Computed variants of a minibinder against the DUF3969 family protein from Deltaproteobacteria bacterium

Target, DUF3969 family protein: MSRSLHPAFIDLLSSSSLSDREIRCLVGWYALSLADLLKRRCITVRYAEQVLFNLEVVQQLEKRRLTDCVEVIDWGMQLEDWEAHTPEQLSEAIDTVAQFAQQLLTQRMKSSSILTKPARQRTQRQTSNHLS
Starting binder, the first template: SEERKELRKELREITEKYKEELEEAVKNKDYEKLYEALAKMLEEEADAIDENFEDEEDQEEFKRALELALKFLKALYEELDKNSQ

Computed backbone of the complex, before any changes:
Amino acid sequence: MSRSLHPAFIDLLSSSSLSDREIRCLVGWYALSLADLLKRRCITVRYAEQVLFNLEVVQQLEKRRLTDCVEVIDWGMQLEDWEAHTPEQLSEAIDTVAQFAQQLLTQRMKSSSILTKPARQRTQRQTSNHLS
Amino acid sequence: SEERKELRKELREITEKYKEELEEAVKNKDYEKLYEALAKMLEEEADAIDENFEDEEDQEEFKRALELALKFLKALYEELDKNSQ
């Protein structure tokens, strides 16, 4: 039964055992793999929503402030609209999900530290303030 | 983003390498072989991406995340196999 799979995933996202980077990579790998299965028609868009592309996942990622991951899930949630209204564009929409997932996986810098660091010490409004 | 273009090309080449194995598994509804081919493909893609990480901690986190993802995918493929009967 697939219902035990999704609750276990949510428990993993909500736990403190994984770092933000591990979560980004996990979301990246999972989304990339589901996109491949969608293109091969091995799963339906509805099934992909049930296991990953849903609001419960968004809530967990938002609690961690992982907005790049939320964007991937948001694109996955929109696949239903593509399938229903412009199915000829569905394959391209799935490719977009895959591209965002790959961006999560190919981050070479520790960009999470950049996103969370207090930029107020570094960011002085040079160009918007005065002569620079 | 020259490095990203080169990496994307390498990832496409890896995907192309496994294309026939994956398509044959899908055609035959052989979900065990489908999972095995996908896992090999993802591991090879991970090796390609991992070459660009300098920090050992980043590599360990990346590898751990793949292992967790493969666990969920394996369970997913087992469900697909049950439902195909």
């Amino acid at each position: 039964m697939s219902r035990s799979l999704h609750p276990a995933f949510i428990d993993l996202l909500s736990s403190s055992s994984l770092s933000d980077r591990e979560i980004r990579c996990l979301v990246g790998w999972y989304a990339l793999s589901l996109a491949d299965l969608l293109k091969r028609r091995c799963i339906t868009v509805r099934y992909a929503e049930q296991v990953l592309f849903n609001l419960e996942v968004v809530q967990q990622l938002e609690k961690r402030r992982l907005t790049d991951c939320v964007e991937v899930i948001d694109w996955g949630m929109q696949l239903e609209d593509w399938e229903a209204h412009t199915p000829e564009q569905l394959s391209e929409a799935i490719d977009t999900v895959a591209q965002f997932a790959q961006q999560l996986l190919t981050q070479r810098m520790k960009s999470s530290s950049i996103l969370t660091k207090p930029a107020r010490q570094r960011t002085q409004r040079q160009t918007s303030n005065h002569l620079s | 983003s020259e490095e990203r273009k080169e990496l994307r090309k390498e990832l496409r080449e890896i995907t192309e390498k496994y294309k026939e194995e994956l398509e044959e598994a899908v055609k035959n509804k052989d979900y065990e072989k489908l999972y095995e081919a996908l896992a090999k493909m993802l591991e090879e893609e991970a090796d390609a991406i991992d070459e660009n990480f300098e920090d050992e901690e980043d590599q360990e986190e990346f590898k751990r995340a793949l292992e967790l993802a493969l666990k969920f995918l394996k369970a997913l493929y087992e469900e697909l196999d049950k439902n195909s009967q």

Structures and outcomes alike were computed with a structural model, not measured; the effects described here are likely, but remain unverified predictions.

1. With the mutations Phe72 to Trp and Leu73 to Asp, both in helix 3 of the binder, the binder may well bind the target far less avidly, according to the prediction. The template was retained. Phe72 had lain against target residues Leu5, Ala8, Phe9, Leu12 and Tyr30, and Leu73 against target Tyr30 and Ser33. The variant's complex could not be placed reliably, so its new contacts cannot be read. A charged Asp in place of a greasy Leu probably suited this surface poorly, but the share of each mutation is unknown.

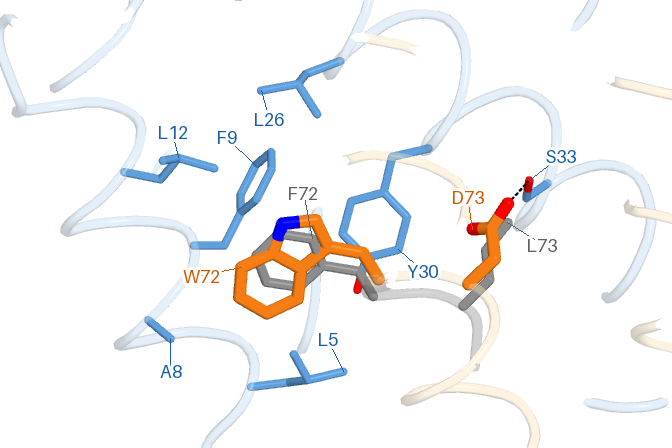
Close-up of Phe72 to Trp and Leu73 to Asp, with the old side chains in gray, the new ones in orange and target residues Leu5, Ala8, Phe9, Leu12, Leu26, Tyr30 and Ser33 in blue. These views use one predicted model apiece and draw its polar contacts as dashes; only those that persist from model to model count as bonds in the text.

2. If Glu45 to Gln (helix 2) and Leu73 to Arg (helix 3) were introduced, the predicted verdict for binding was marked impairment. The template stayed in place. Glu45 had made only marginal contact with target Trp29 and Leu32, whereas Gln45 packed against Trp29. Leu73 had rested on target Tyr30 and Ser33; Arg73 reached Ser33 and Leu37 instead. The hydrogen bond from binder Arg4 to target Thr106 also disappeared. The loss of a nonpolar side chain beside Tyr30 may have contributed, though the paired mutations were not separated.

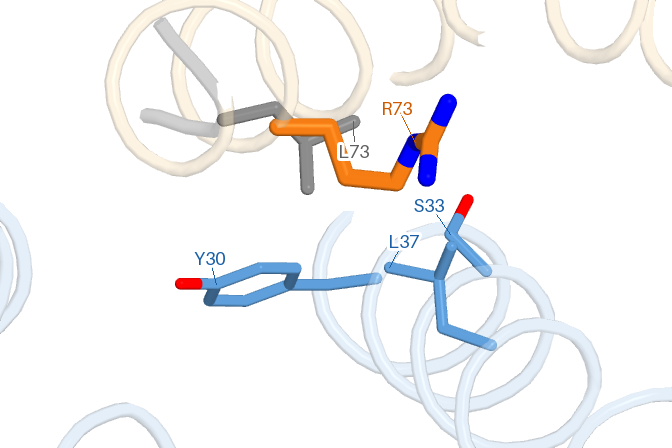
Close-up of Leu73 to Arg, with target residues Tyr30, Ser33 and Leu37.

3. With Ala46 to Tyr and Ile49 to Ser in helix 2, and Phe72 to Met in helix 3, the overall complex seemed, in the model, much more loosely bound. The template was kept. Ala46 had packed against target Trp29, Ile49 against target Leu105 and Thr106, and Phe72 against the target's Leu5, Ala8, Phe9, Leu12 and Tyr30. No dependable pose was obtained for the variant, so its replacement contacts are unknown. Ser49 is smaller and more polar than Ile, which plausibly weakened the nonpolar packing there, but the three mutations cannot be ranked.

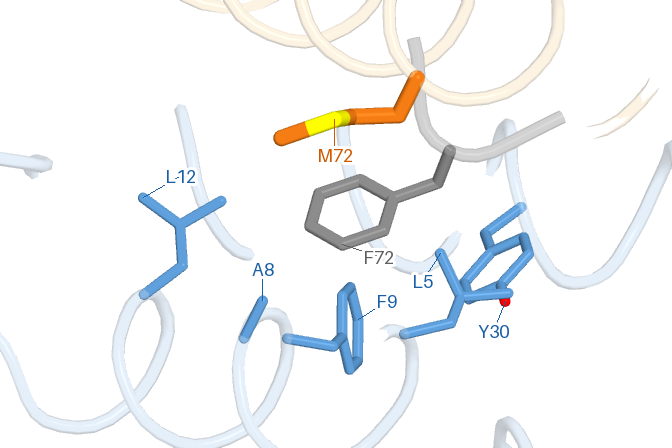
Close-up of Phe72 to Met, with the variant laid onto the earlier design's pose and target residues Leu5, Ala8, Phe9, Leu12 and Tyr30 drawn.

4. Affinity annotation (Glu3 to Leu in helix 1, Leu68 to Gln in helix 3): a steep predicted decline from the template, which was therefore retained. Glu3 had no lasting contact with the target; Leu3 packed against target Met109. Leu68 had covered target Leu18, while Gln68 lay against target Leu12. Elsewhere, binder Arg4 lost its hydrogen bond to target Thr106, and binder Phe72 lost its contact with target Leu5. These losses are consistent with the decline, but they do not show which mutation was responsible.

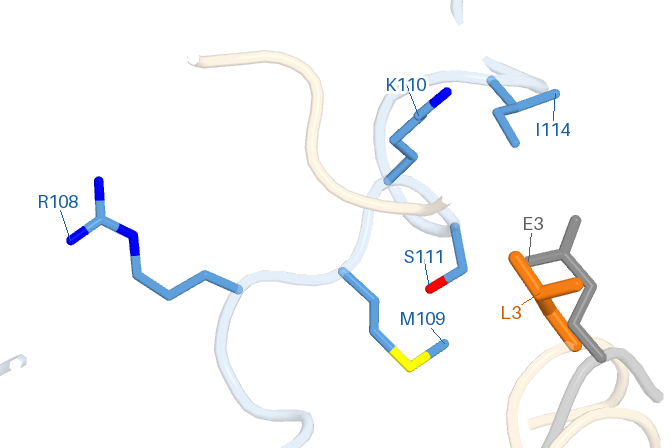
Close-up of Glu3 to Leu, with target residues Arg108, Met109, Lys110, Ser111 and Ile114.

5. The predicted affinity of the binder for the target following Leu22 to Ile (helix 1) and Phe72 to His (helix 3), with the template as reference, decreased sharply. The template was unchanged. Ile22 still packed against target Arg40, as Leu22 had. His72, however, touched only target His6 and Phe9, in place of the broad contact Phe72 had made with Leu5, Ala8, Phe9, Leu12 and Tyr30. The smaller, more polar ring probably filled this greasy site less well. Binder Glu61 also lost its salt bridge with target Arg21.

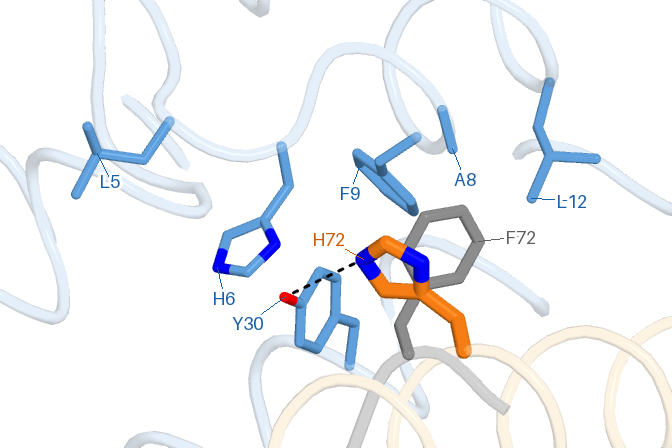
Close-up of Phe72 to His, with target residues Leu5, His6, Ala8, Phe9, Leu12 and Tyr30.

6. With Arg4 to Asn (helix 1), Asp55 to Arg (the loop before helix 3) and Glu61 to Leu (helix 3), the binder was predicted to bind the target far less avidly. The template was carried on. Arg4 had hydrogen-bonded to target Thr106, and Asn4 made no steady contact. Position 55 touched nothing before or after. Glu61 had formed a salt bridge with target Arg21 and a hydrogen bond to target Ser19, despite lying near the like-charged Glu22; Leu61 kept only the packing against Glu22. Loss of these polar contacts is the likeliest reason, shared between positions 4 and 61.

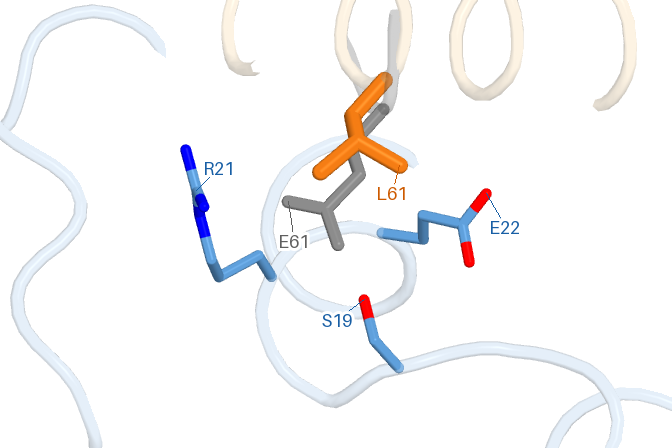
Close-up of Glu61 to Leu, with target residues Ser19, Arg21 and Glu22.

7. If Glu3 to Trp (helix 1), Phe53 to His (the loop after helix 2) and Ala75 to Phe (helix 3) were introduced, the predicted verdict for binding was severe impairment. The template remained. Trp3 gained packing against target Thr106, and Phe75 settled on target Leu5, which Ala75 had only grazed. Phe53 had packed against target Arg108, but His53 made only marginal contacts around Arg108. Binder Tyr77 also left target Leu37. The added aromatic contacts did not bring a predicted gain, and the contacts do not fully explain so large a loss.

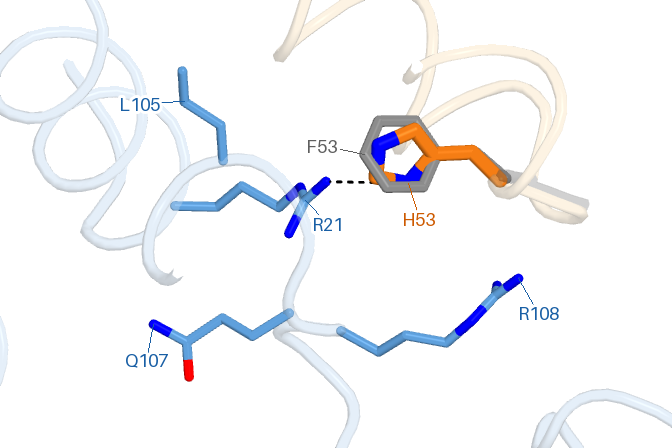
Close-up of Phe53 to His, with the old binder laid onto the new pose and target residues Arg21, Leu105, Gln107 and Arg108 drawn.

8. With Arg8 to Gln (helix 1), and Leu34 to Val and Leu42 to Arg (helix 2), the overall complex seemed, by prediction, more tightly bound. This variant became the template. Positions 8 and 34 made only marginal contacts before and after. Leu42 had packed against target Trp29; Arg42 kept that contact, added target Leu32, hydrogen-bonded to target Ser33 and formed a salt bridge with target Asp36. The pairing of opposite charges is a plausible source of the gain, although the three mutations were made together.

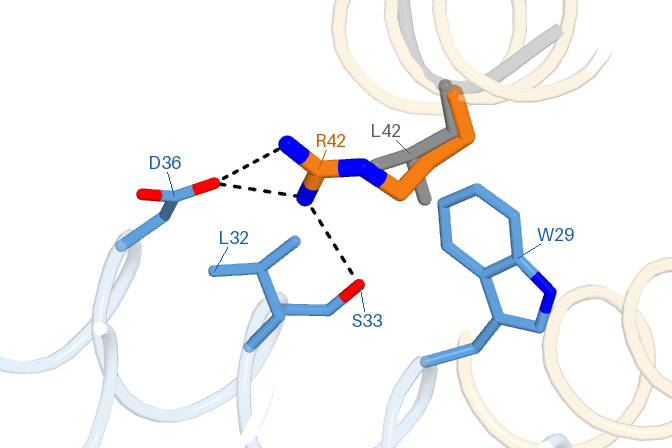
Close-up of Leu42 to Arg, with the old binder laid onto the new pose and target residues Trp29, Leu32, Ser33 and Asp36 drawn.

9. Affinity annotation (Phe53 to Val in the loop after helix 2, Ala69 to Phe in helix 3): no predicted departure from the template, which was not replaced. Phe53 had packed against target Arg108 and Met109, and the smaller Val53 only brushed Met109. Phe69 kept the contact of Ala69 with target Trp29 and added target Tyr30. Binder Glu45 and Ala46, meanwhile, moved off Trp29. The larger aromatic surface at position 69 may have offset the contacts lost elsewhere.

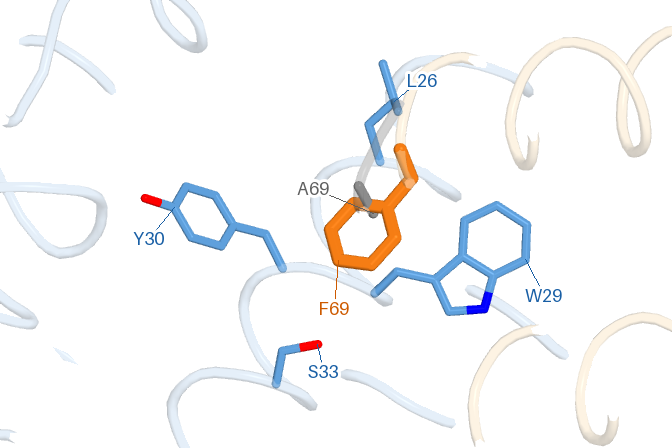
Close-up of Ala69 to Phe, with target residues Leu26, Trp29, Tyr30 and Ser33.

10. The predicted affinity of the binder for the target following Glu51 to Gln and Asn52 to Gln at the end of helix 2, and Glu54 to Gln in the adjoining loop, with the template as reference, was maintained. The template stood. Position 51 made no steady contact in either form. Asn52 had packed against target Met109, whereas Gln52 made a hydrogen bond to target Arg108 through its backbone. Glu54 lost its salt bridge with target Arg125 on becoming the neutral Gln. That charge pair therefore appeared to contribute little, unless the new hydrogen bond compensated.

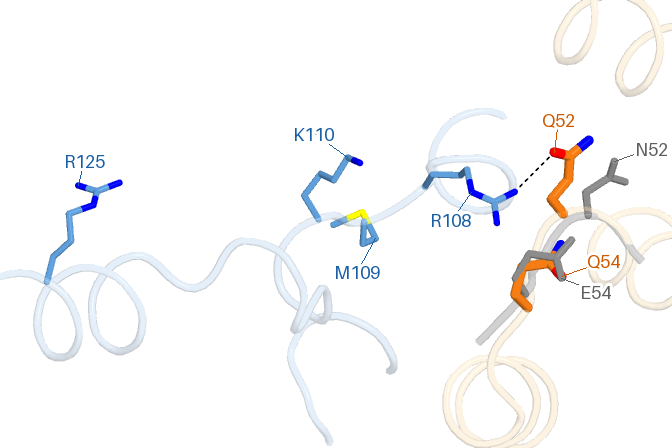
Close-up of Asn52 to Gln and Glu54 to Gln, with target residues Arg108, Met109, Lys110 and Arg125.

11. With Leu38 to Ala (helix 2) and Leu68 to Lys (helix 3), the binder may well bind the target just as before, by prediction. The template was unchanged. Leu38 had packed against target Asp36 and Leu37, and Ala38 was too short to keep any steady contact. Leu68 had covered target Leu18; Lys68 lay against target Leu12 instead. The long carbon chain of Lys probably preserved some nonpolar contact at this position.

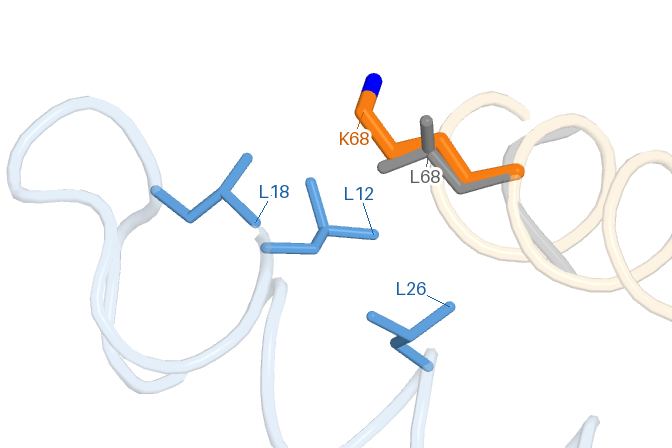
Close-up of Leu68 to Lys, with target residues Leu12, Leu18 and Leu26.

12. If Ala46 to Val (helix 2), and Ala65 to Gly and Phe72 to Leu (helix 3) were introduced, the predicted verdict for binding was strong impairment. The template was retained. Val46 still packed against target Trp29. Gly65 only skimmed the surface where Ala65 had packed against target Cys25 and Leu26. Leu72 kept much of the contact made by Phe72 but lost target Ala8. Reduced side-chain bulk at positions 65 and 72 may explain the result, without showing which mattered more.

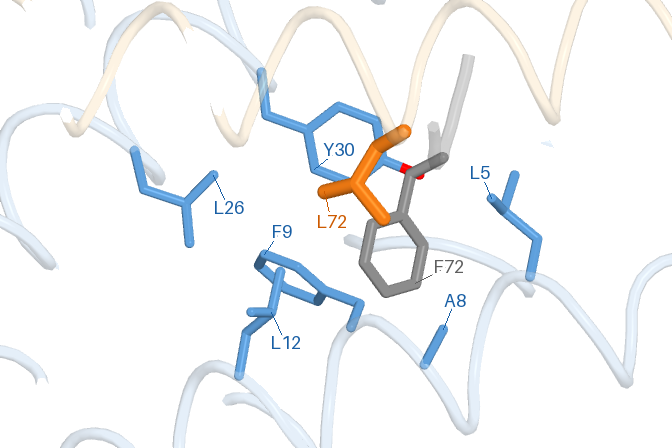
Close-up of Phe72 to Leu, with target residues Leu5, Ala8, Phe9, Leu12, Leu26 and Tyr30.

13. With Met41 to Tyr and Ile49 to His, both in helix 2, the overall complex seemed, in the model, far more loosely bound. The template was kept. Position 41 remained at the margin of target Asp36. Ile49 had packed against target Thr106, but His49 made only faint contact with Gln102, Leu105 and Thr106. Binder Leu11 also lost target Gln102, and binder Leu76 lost target Leu37. The more polar His was probably a poorer fit than Ile among these helices.

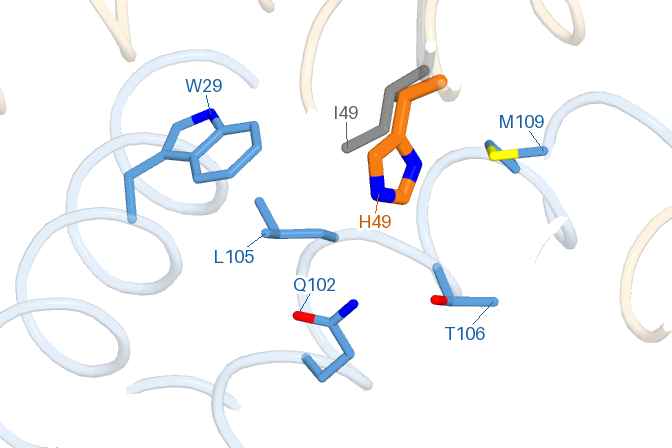
Close-up of Ile49 to His, with target residues Trp29, Gln102, Leu105, Thr106 and Met109.

14. Affinity annotation (Gln8 to Glu in helix 1, Arg64 to Lys in helix 3): no predicted departure from the template, which remained in use. Position 8 stayed at the edge of target Gln102 in both forms. Arg64 had formed a salt bridge with target Glu22; Lys64 formed the same pair and also packed against target Leu18 and Glu22. The preserved positive charge plausibly accounts for the unchanged prediction.

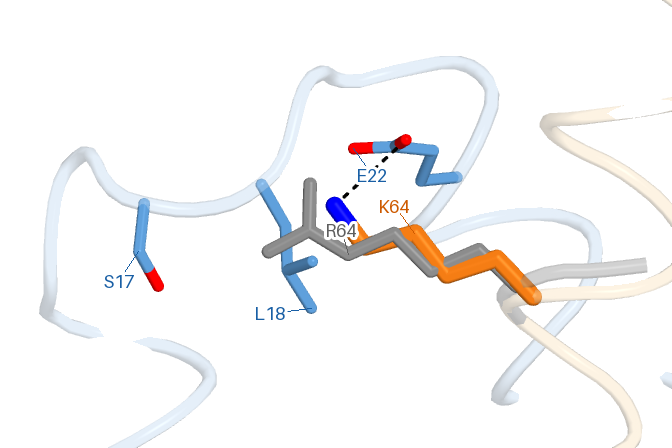
Close-up of Arg64 to Lys, with target residues Ser17, Leu18 and Glu22.

15. The predicted affinity of the binder for the target following Asp58 to Gln and Phe62 to Leu, both in helix 3, with the template as reference, increased. This variant became the template. Asp58 had formed salt bridges with target Arg21 and Arg108 and a backbone hydrogen bond to Arg108. Gln58 lost the salt bridges, but packed against Arg21 and hydrogen-bonded to it through its backbone. Leu62 kept the contacts of Phe62 with target Cys25, Trp29 and Leu105, and its backbone gained a hydrogen bond to Trp29. The contacts do not settle why the exchange was favorable, or which mutation contributed more.

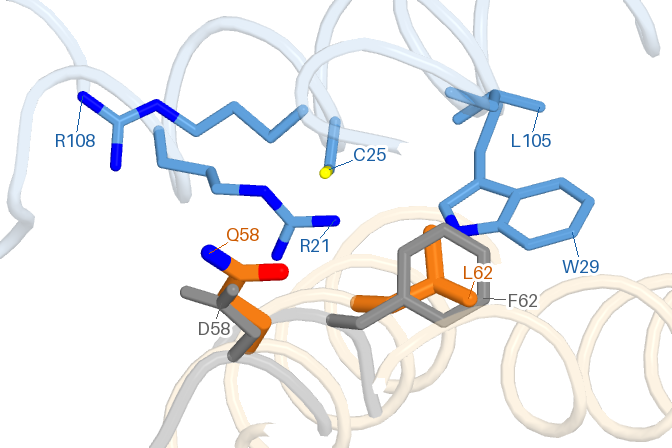
Close-up of Phe62 to Leu and Asp58 to Gln, with target residues Arg21, Cys25, Trp29, Leu105 and Arg108.

16. With Glu3 to Asn (helix 1), Met41 to Lys (helix 2) and Leu68 to Gln (helix 3), the binder was predicted to bind the target less avidly. The template was retained. Position 3 still made no steady contact. Lys41 gained a salt bridge with target Asp36, which binder Arg42 already engaged. Gln68 packed against target Leu12 and Leu26 but gave up Leu18. Binder Arg4 lost its hydrogen bond to target Thr106, and the backbone of binder Gln58 lost its own to target Arg21. The new charge pair evidently did not offset the other changes.

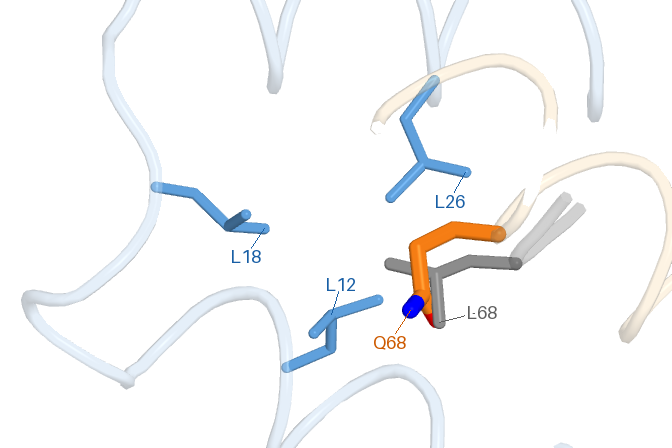
Close-up of Leu68 to Gln, with target residues Leu12, Leu18 and Leu26.

17. If Leu22 to Phe and Val26 to Phe (helix 1) and Leu76 to Ile (helix 3) were introduced, the predicted verdict for binding was no change. The template stood. Phe22 only grazed target Arg40, against which Leu22 had packed, while Phe26 kept the contacts of Val26 with target Arg40 and Cys42. Ile76 held target Tyr47 and exchanged Leu37 for Tyr30. Every replacement was nonpolar, which may be why the interface tolerated them, even though the backbone hydrogen bond from binder Gln58 to target Arg21 was lost.

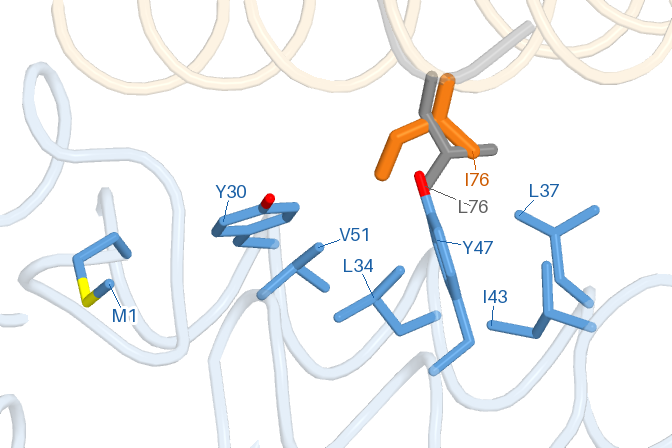
Close-up of Leu76 to Ile, with target residues Met1, Tyr30, Leu34, Leu37, Ile43, Tyr47 and Val51.

18. With Leu11 to Gln and Leu22 to Phe (helix 1) and Gln58 to Met (helix 3), the overall complex seemed, in the model, just as tightly bound. The template was not replaced. Leu11 had packed against target Gln102, and Gln11 hydrogen-bonded to it instead. Phe22 kept target Arg40 and added Asp36. Met58 retained the backbone hydrogen bond to target Arg21 and packed against both Arg21 and Arg108. Each position thus kept a contact with the target, which may explain the steady prediction.

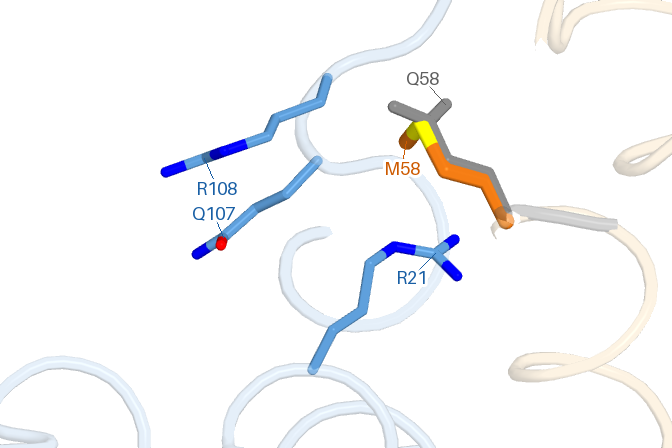
Close-up of Gln58 to Met, with target residues Arg21, Gln107 and Arg108.

The best design overall was the variant from paragraph 15, which also carried the mutations from paragraph 8. It differed from the starting binder by Arg8 to Gln, Leu34 to Val, Leu42 to Arg, Asp58 to Gln and Phe62 to Leu, and its predicted binding was far better than that of the start.

Final binder: SEERKELQKELREITEKYKEELEEAVKNKDYEKVYEALAKMREEEADAIDENFEDEEQQEELKRALELALKFLKALYEELDKNSQ

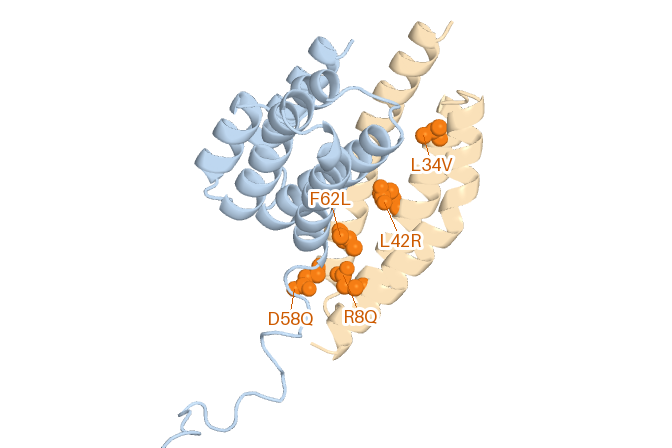
The whole final complex, with the target in pale blue, the binder in pale orange and the side chains that differ from the start as orange spheres.

Taken together, the predictions favored a binder with a nonpolar core and charged groups placed opposite their partners. Position 72 called for Phe, which filled the greasy site formed by target Leu5, Ala8, Phe9, Leu12 and Tyr30; Trp, Met, His and Leu all appeared in strongly weakened variants, though always beside other mutations. Ile49 appeared to need its nonpolar bulk near target Leu105 and Thr106, since Ser and His both accompanied large losses. Leu62 suited the surface of target Cys25, Trp29 and Leu105, and Leu73 was best left nonpolar, with doubt because Asp and Arg were tested only in combination.

Among the polar positions, Arg42 was favored opposite target Asp36, a positive charge at position 64 opposite target Glu22, and Glu61 opposite target Arg21 and Ser19. Arg4, which hydrogen-bonded to target Thr106, also seemed worth keeping. Position 58 did not need an acid: Gln was carried forward, and Met was tolerated.

Positions 22, 26 and 76 accepted other nonpolar side chains. Position 68 was less clear, as Gln accompanied losses while Lys did not. The predictions advised against polar replacements in the nonpolar core, against removing the charges that face target Arg21 and Glu22, and against assuming that an added contact or salt bridge will by itself improve binding.